The target, a helix-turn-helix domain-containing protein from Lactiplantibacillus: MGPMTDKHHPKISGDIWLFGIDIENRECYLKFQIKDGDIIFWISTHPAEYPLEYPFKNSLFWLASLEVLMMTKKVFYNEELDTTEEYSEVWKYELMQVKDIPDLIVRNHYWKDDRGELWLDFNDPNENFRRAFNAYRSRKEFMQPNDIKKLRGNLHLSQRVFSERLGISYAKASRIENNKRVQTLSQEISFRKAQQDCER

The starting binder, a nanobody: QVQLQESGGGLVQAGGSLRLSCAASGSISSFPIMTWYRQAPGKQREWVATMYYDGDTEYASSVEGRFTLSRDNAKNTVYLQMNSLKPEDTAVYYCNLLRMSRQYWGQGTQVTVSS

This is the structural model for those sequences.
Amino acid sequence: MGPMTDKHHPKISGDIWLFGIDIENRECYLKFQIKDGDIIFWISTHPAEYPLEYPFKNSLFWLASLEVLMMTKKVFYNEELDTTEEYSEVWKYELMQVKDIPDLIVRNHYWKDDRGELWLDFNDPNENFRRAFNAYRSRKEFMQPNDIKKLRGNLHLSQRVFSERLGISYAKASRIENNKRVQTLSQEISFRKAQQDCER
Amino acid sequence: QVQLQESGGGLVQAGGSLRLSCAASGSISSFPIMTWYRQAPGKQREWVATMYYDGDTEYASSVEGRFTLSRDNAKNTVYLQMNSLKPEDTAVYYCNLLRMSRQYWGQGTQVTVSS
Repeated sequence: MGPMTDKHHPKISGDIWLFGIDIENRECYLKFQIKDGDIIFWISTHPAEYPLEYPFKNSLFWLASLEVLMMTKKVFYNEELDTTEEYSEVWKYELMQVKDIPDLIVRNHYWKDDRGELWLDFNDPNENFRRAFNAYRSRKEFMQPNDIKKLRGNLHLSQRVFSERLGISYAKASRIENNKRVQTLSQEISFRKAQQDCER
Repeated sequence: QVQLQESGGGLVQAGGSLRLSCAASGSISSFPIMTWYRQAPGKQREWVATMYYDGDTEYASSVEGRFTLSRDNAKNTVYLQMNSLKPEDTAVYYCNLLRMSRQYWGQGTQVTVSS
């Protein structure tokens, strides 16, 4: 399948490419676009409107499409191995399980050692969790942390006063806004009600 | 490489207690997210409880107030204390740790609660 115009969006510059791709035995599809000299792509589990082609199945290109080794290298101390060595930056699409959702597609960031093993960023080991939590919120159609922060800002409230007004413990509200956990549906409803009240 | 071994399952009468353990080889020092799942025969795997990397915990409504997560970083072990057990808690319990570069799953431990 060659390039095509994105039929789910208004016409934009560059062609959209749509293919089938398997991630951990789950059918997904890959969209990508060349825009202003850059390649932009997505992977999703959205239902396909038409049969998918799998041009990358069972090939080395398929593996390279899921994991991208960057030219960036850094030296890190690895507490688990008690070693200091050089690592290469890697980005990889993965299925992540968060609570009740087993199949969130996340583009995760890693450092690869000389043995080929992937490690989380030693200076920001929770970054991929934050990516997974954002994907969870997107699947649930929940406010992202930035949206919650903006809501609280529009109300001119501290985190403590905001949590008190919504009946959410301060610790939980702080963790949700700082993307250390995802909100429950009940908490999301409270955010939406506060947003509606603010907009009048 | 991290390997997980669940233990502590068994047969218990309703109302009883069990403590499940998930021991990891290697250090589980900073930053794991730990989750227990369970699967009864013929059913889909069900989320039970999560311990977040900062120690915060969250429980499924069916177990909240009865089950408690804890961990011992010195022993590389996470625990699920299960009190007031019900026949509906009968399942194979799986430990899942997200640590460093991988998700890790144990092989499961059987919990059977007789009425």

The site spans the target's helical Phe129 and Phe133, Gln97 on a strand, and the positively charged Lys99, Arg175 and Arg181. Residues are numbered sequentially, not by an antibody scheme. All structures and binding changes here come from a model's predictions, not from measurement. Each variant is built on and compared with the baseline, the best design so far.

If F31W/Y52E went into the binder, replacing CDR1's Phe31, which grazes the target's Asn126 and Phe129, and CDR2's Tyr52, which rests on its Phe133 and Arg181, would the complex be more or less stable?

Far less stable, the model predicts, and no reliable pose emerges. Losing the tyrosine ring or adding tryptophan's bulk could be responsible.

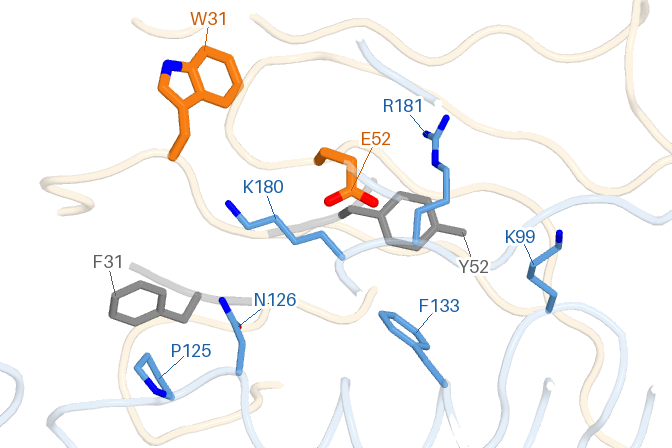
Y52E and F31W near the target's Asn126, Phe133 and Arg181, with old side chains gray, new ones orange and target residues blue. Here and below, any dashes link polar atoms that lie close in one sampled model; the text goes by what most predictions agree on, which may be fewer bonds.

Is the binder improved by E58R/S101A, given that Glu58 in CDR2 forms salt bridges with the target's Lys99 and Arg181, and Ser101 in CDR3 touches its Trp119?

It appears not; predicted binding worsens greatly, and the model cannot place the binder with confidence. Putting a positive charge between positive partners is the likelier cause, though neither edit is tried alone.

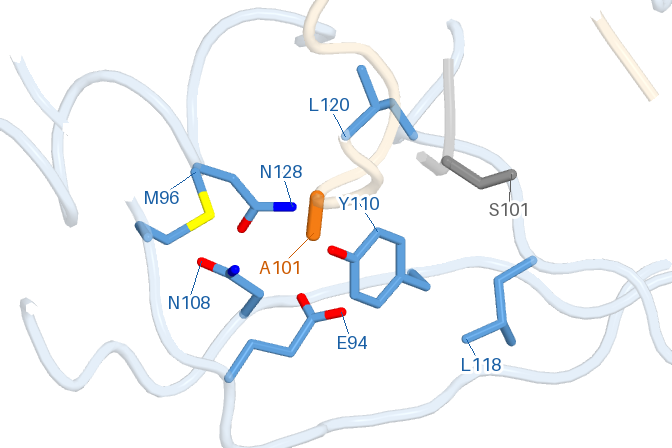
S101A, laid onto the baseline's pose, near the target's Glu94, Tyr110 and Leu120.

Before I order D56I/R99K, which replaces CDR2's Asp56, paired with the target's Arg175 and Arg181, and CDR3's Arg99, paired with its Glu80, does it hurt binding?

Yes, predicted binding suffers. Ile56 still leans on Arg175 but cannot form salt bridges, and the binder's new lysine hardly reaches Glu80. Either loss could contribute.

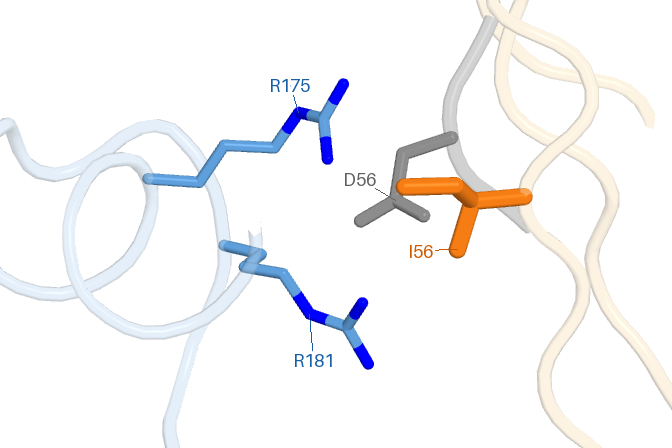
D56I beside the target's Arg175 and Arg181.

Can you tell me whether Y52T/D56S improves or worsens binding, with Tyr52 lying against the target's Phe133 and Arg181, and Asp56 bridging to its Arg175 and Arg181?

It worsens predicted binding sharply, leaving no trustworthy pose. These small hydroxyl-bearing side chains probably cannot stand in for a broad ring and a negative charge.

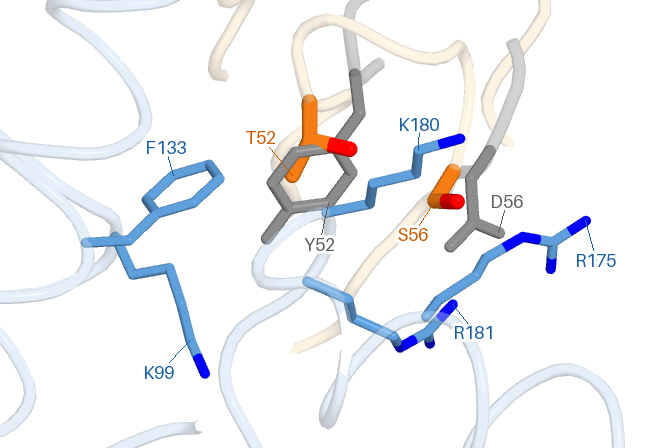
Y52T and D56S near the target's Phe133, Arg175 and Arg181.

Would you expect T57W, at a CDR2 threonine that only brushes the target's Arg181, to loosen the binder's hold?

No, the predicted hold is about the same, and the baseline stays. Tryptophan makes equally faint contact, suggesting that this side chain lies mostly outside the interface.

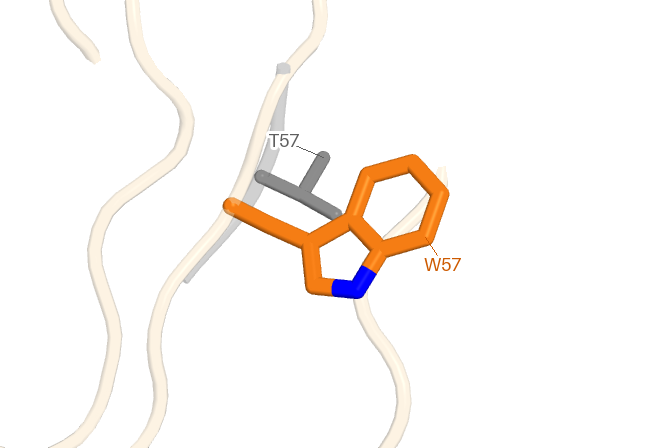
T57W, with no target residue close enough to be drawn.

With Tyr52 against the target's Phe133 and Arg181, and CDR3's Leu98 against its Phe129, would Y52E/L98W make the complex more or less stable?

Less stable, by the model's estimate. Trp98 reaches the target's Met96, Val98, Phe129 and Ala132, while Glu52 keeps Arg181 but loses Phe133. Any gain from the larger ring apparently fails to cover the cost, though the edits cannot be judged separately.

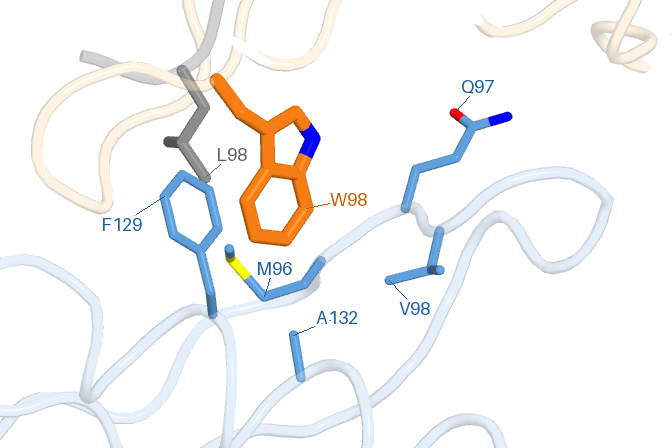
L98W among the target's Met96, Val98, Phe129 and Ala132.

Is the binder improved by S27P/Y52I, where CDR1's Ser27 just skims the target's Glu80 and Tyr52 meets its Phe133 and Arg181?

It appears not; computed binding is much worse, with no dependable pose. Isoleucine is hydrophobic but lacks tyrosine's flat face and reach, which may matter here. Proline could also distort CDR1.

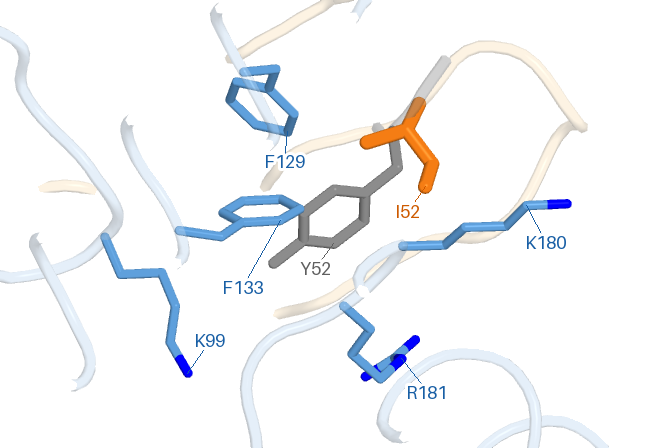
Y52I near the target's Phe129, Phe133 and Arg181.

Before I put D56L on the order sheet, replacing the aspartate that pairs with the target's Arg175 and Arg181, tell me: does it hurt binding?

Yes, predicted binding suffers badly, and the model settles on no convincing arrangement. This lone edit shows that position 56 matters, most likely because the arginines need a negative partner.

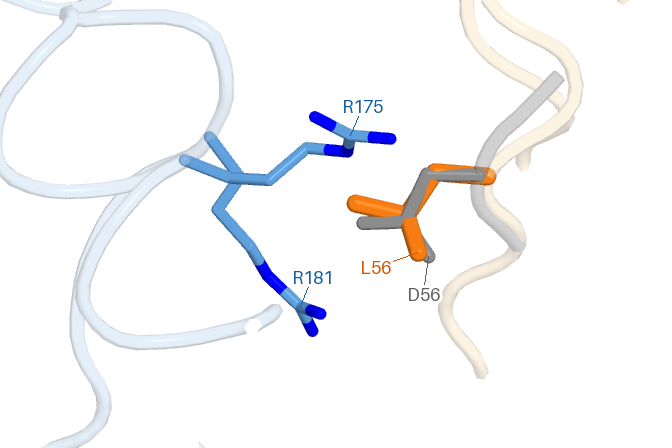
D56L next to the target's Arg175 and Arg181.

Does L98Q, at the leucine resting on the target's Phe129, improve or worsen binding?

It improves predicted binding and becomes the baseline. Gln98 keeps the Phe129 contact and adds a hydrogen bond to the backbone of the target's Gln97, a plausible source of the gain. Elsewhere, the binder's Glu58 settles against Arg181, while its framework Arg45 loses a hydrogen bond to Gln97.

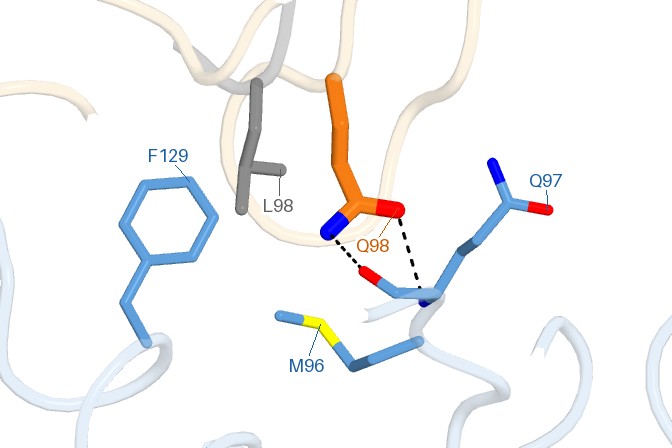
L98Q beside the target's Met96, Gln97 and Phe129.

Would you expect I33L/M100S to loosen the hold, when CDR1's Ile33 sits on the target's Phe129 and Phe133, and CDR3's Met100 now touches its Leu120?

No, the predicted hold tightens greatly, and both edits join L98Q in the baseline. Leu33 keeps both phenylalanines, while Ser100 nestles against the target's Tyr110 and hydrogen-bonds to it and Asn128. The binder's Asp56 gains a salt bridge to the target's Lys172, its Arg99 trades Glu80 for Leu120, and its Tyr53 leaves Phe129. A small polar residue seems to suit position 100, but the credit belongs to the pair.

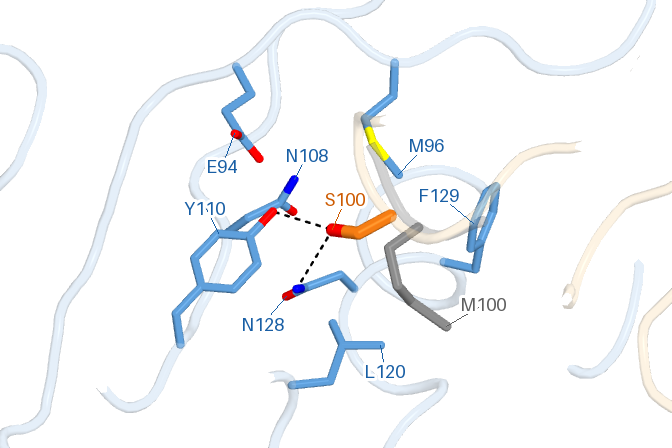
M100S near the target's Tyr110, Leu120 and Asn128.

If F31N/P32Y went into CDR1, where Phe31 now has no lasting target contact and Pro32 lies on the target's Phe129, would the complex be more or less stable?

More stable, the model predicts, so both edits are carried forward. Asn31 touches the target's Pro125 and hydrogen-bonds to its Asn126, while Tyr32 only grazes Phe129. The binder's Tyr53 regains Phe129 and leaves Lys180. The new hydrogen bond may help, as may a loop freed from proline's constraint.

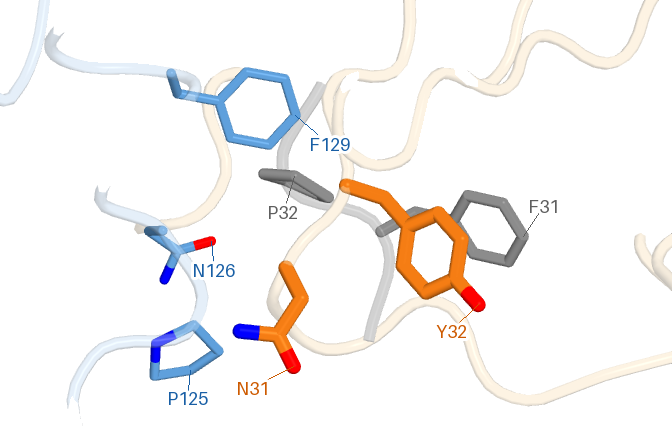
F31N and P32Y near the target's Pro125, Asn126 and Phe129.

Is the binder improved by N31Q/Y52R, which replaces the asparagine contacting the target's Pro125 and Asn126 and the tyrosine on its Phe133 and Arg181?

It appears not; predicted binding falls steeply. Gln31 touches the target's Leu120 and Pro125 but loses the hydrogen bond. Arg52 bonds to the backbone of the target's Lys180, yet brings positive charge close to Arg181. The binder's Leu33 and Tyr53 also leave Phe133, and Asp56 loses Lys172, suggesting that Tyr52 supports its neighbors.

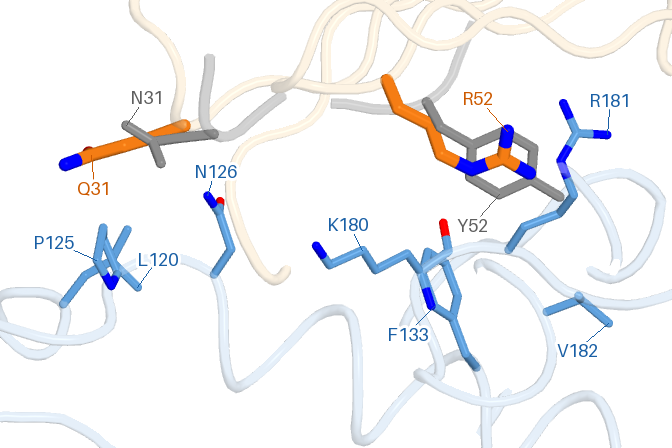
Y52R and N31Q near the target's Pro125, Asn126, Lys180 and Arg181.

Before I order Y52P/S100Y, with Tyr52 on the target's Phe133 and Arg181, and Ser100 bonded to its Tyr110 and Asn128, does it hurt binding?

Yes, severely, according to the model. Pro52 makes no consistent contact, and Tyr100 lies against the target's Leu120 without serine's hydrogen bonds. The binder also loses the Leu33 contact with Phe133, the Asp56 bridge to Lys172 and the Thr57 backbone bond to Arg181. Both loops probably fit less well.

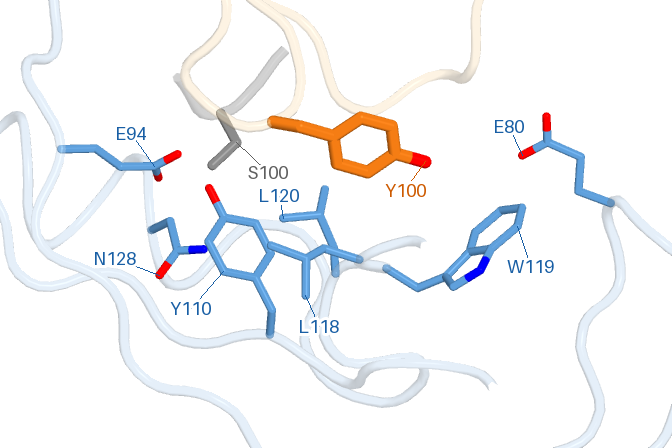
S100Y near the target's Tyr110, Leu120 and Asn128.

Can you tell me whether D56Y/S101V improves or worsens binding, now that Asp56 pairs with the target's Lys172, Arg175 and Arg181, and Ser101 hydrogen-bonds to its Glu94?

It worsens computed binding by a wide margin. Tyr56 touches the same basic residues and hydrogen-bonds to Arg181, but offers no charge. Val101 meets Glu94 without bonding to it. The binder's Asn31 and Thr57 also lose their hydrogen bonds. Mere contact seems a poor substitute for charge pairing.

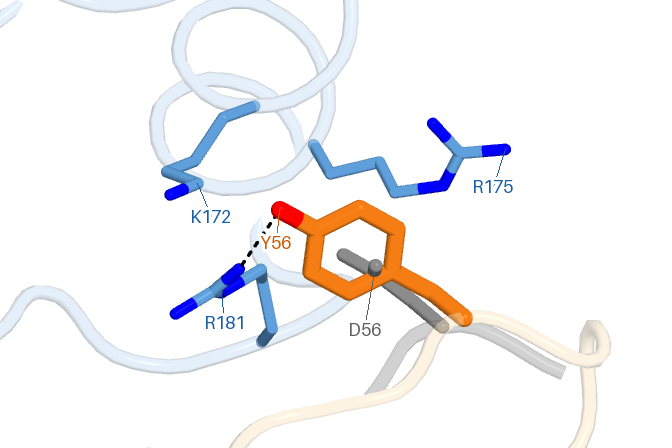
D56Y among the target's Lys172, Arg175 and Arg181.

Would you expect Y52R/Q98N to loosen the hold, given Tyr52's place on the target's Phe133 and Arg181, and Gln98's bond to the backbone of its Gln97?

Yes, the predicted hold loosens greatly. Arg52 again bonds to the target's Lys180 backbone, while the binder's Leu33 and Tyr53 again leave Phe133. Asn98 touches Phe129 but seems too short for the backbone bond, and the binder's Tyr37 loses its bond to the target's Lys99 backbone. New contacts, from the binder's Ser100 to Leu120 and its Arg102 to Glu117, apparently cannot compensate.

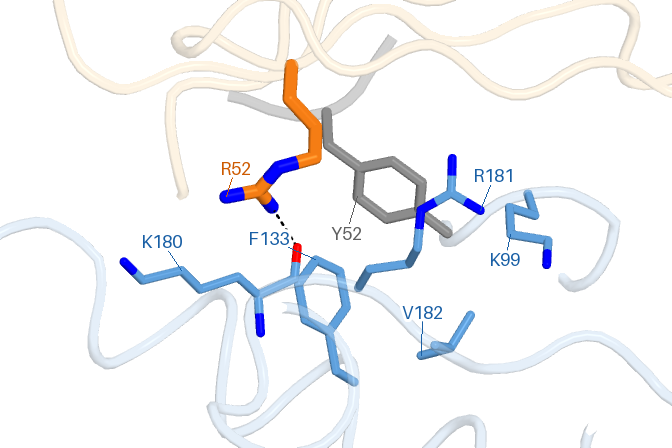
Y52R near the target's Phe133, Lys180 and Arg181.

The best design overall carries F31N/P32Y/I33L/L98Q/M100S, has a confidently modelled interface and is predicted to bind far better than the starting binder: QVQLQESGGGLVQAGGSLRLSCAASGSISSNYLMTWYRQAPGKQREWVATMYYDGDTEYASSVEGRFTLSRDNAKNTVYLQMNSLKPEDTAVYYCNLQRSSRQYWGQGTQVTVSS

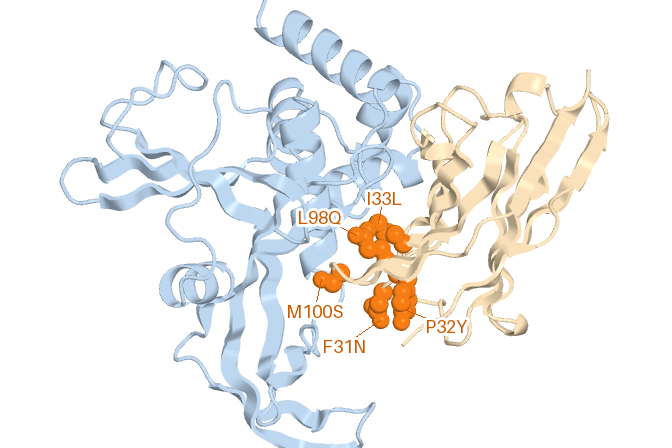
The whole final complex, with the target pale blue, the binder pale orange and side chains that differ from the start as orange spheres.

What does this target want from a binder?

The predictions favor an acidic CDR2, with Asp54, Asp56 and Glu58 facing the target's Lys99, Lys172, Arg175 and Arg181. Its Phe129 and Phe133 suit hydrophobic and aromatic cover from the binder's Leu33, Tyr52 and Tyr53. Around this core, the model prefers polar side chains of the right length: Gln98 for the target's Gln97 backbone, Ser100 for Tyr110 and Asn128, Ser101 for Glu94, and Asn31 for Asn126. The binder's framework Tyr37, Arg45 and Trp47 add support along the target's Gln97 to Asp100, while position 57 tolerates tryptophan without benefit.

The predictions argue against removing the charge at 56, reversing it at 58, putting bulk at 100 or replacing Tyr52. Of these, only the cost at 56 is shown by a lone edit; Tyr52 is always changed alongside another residue, but every such variant fares worse.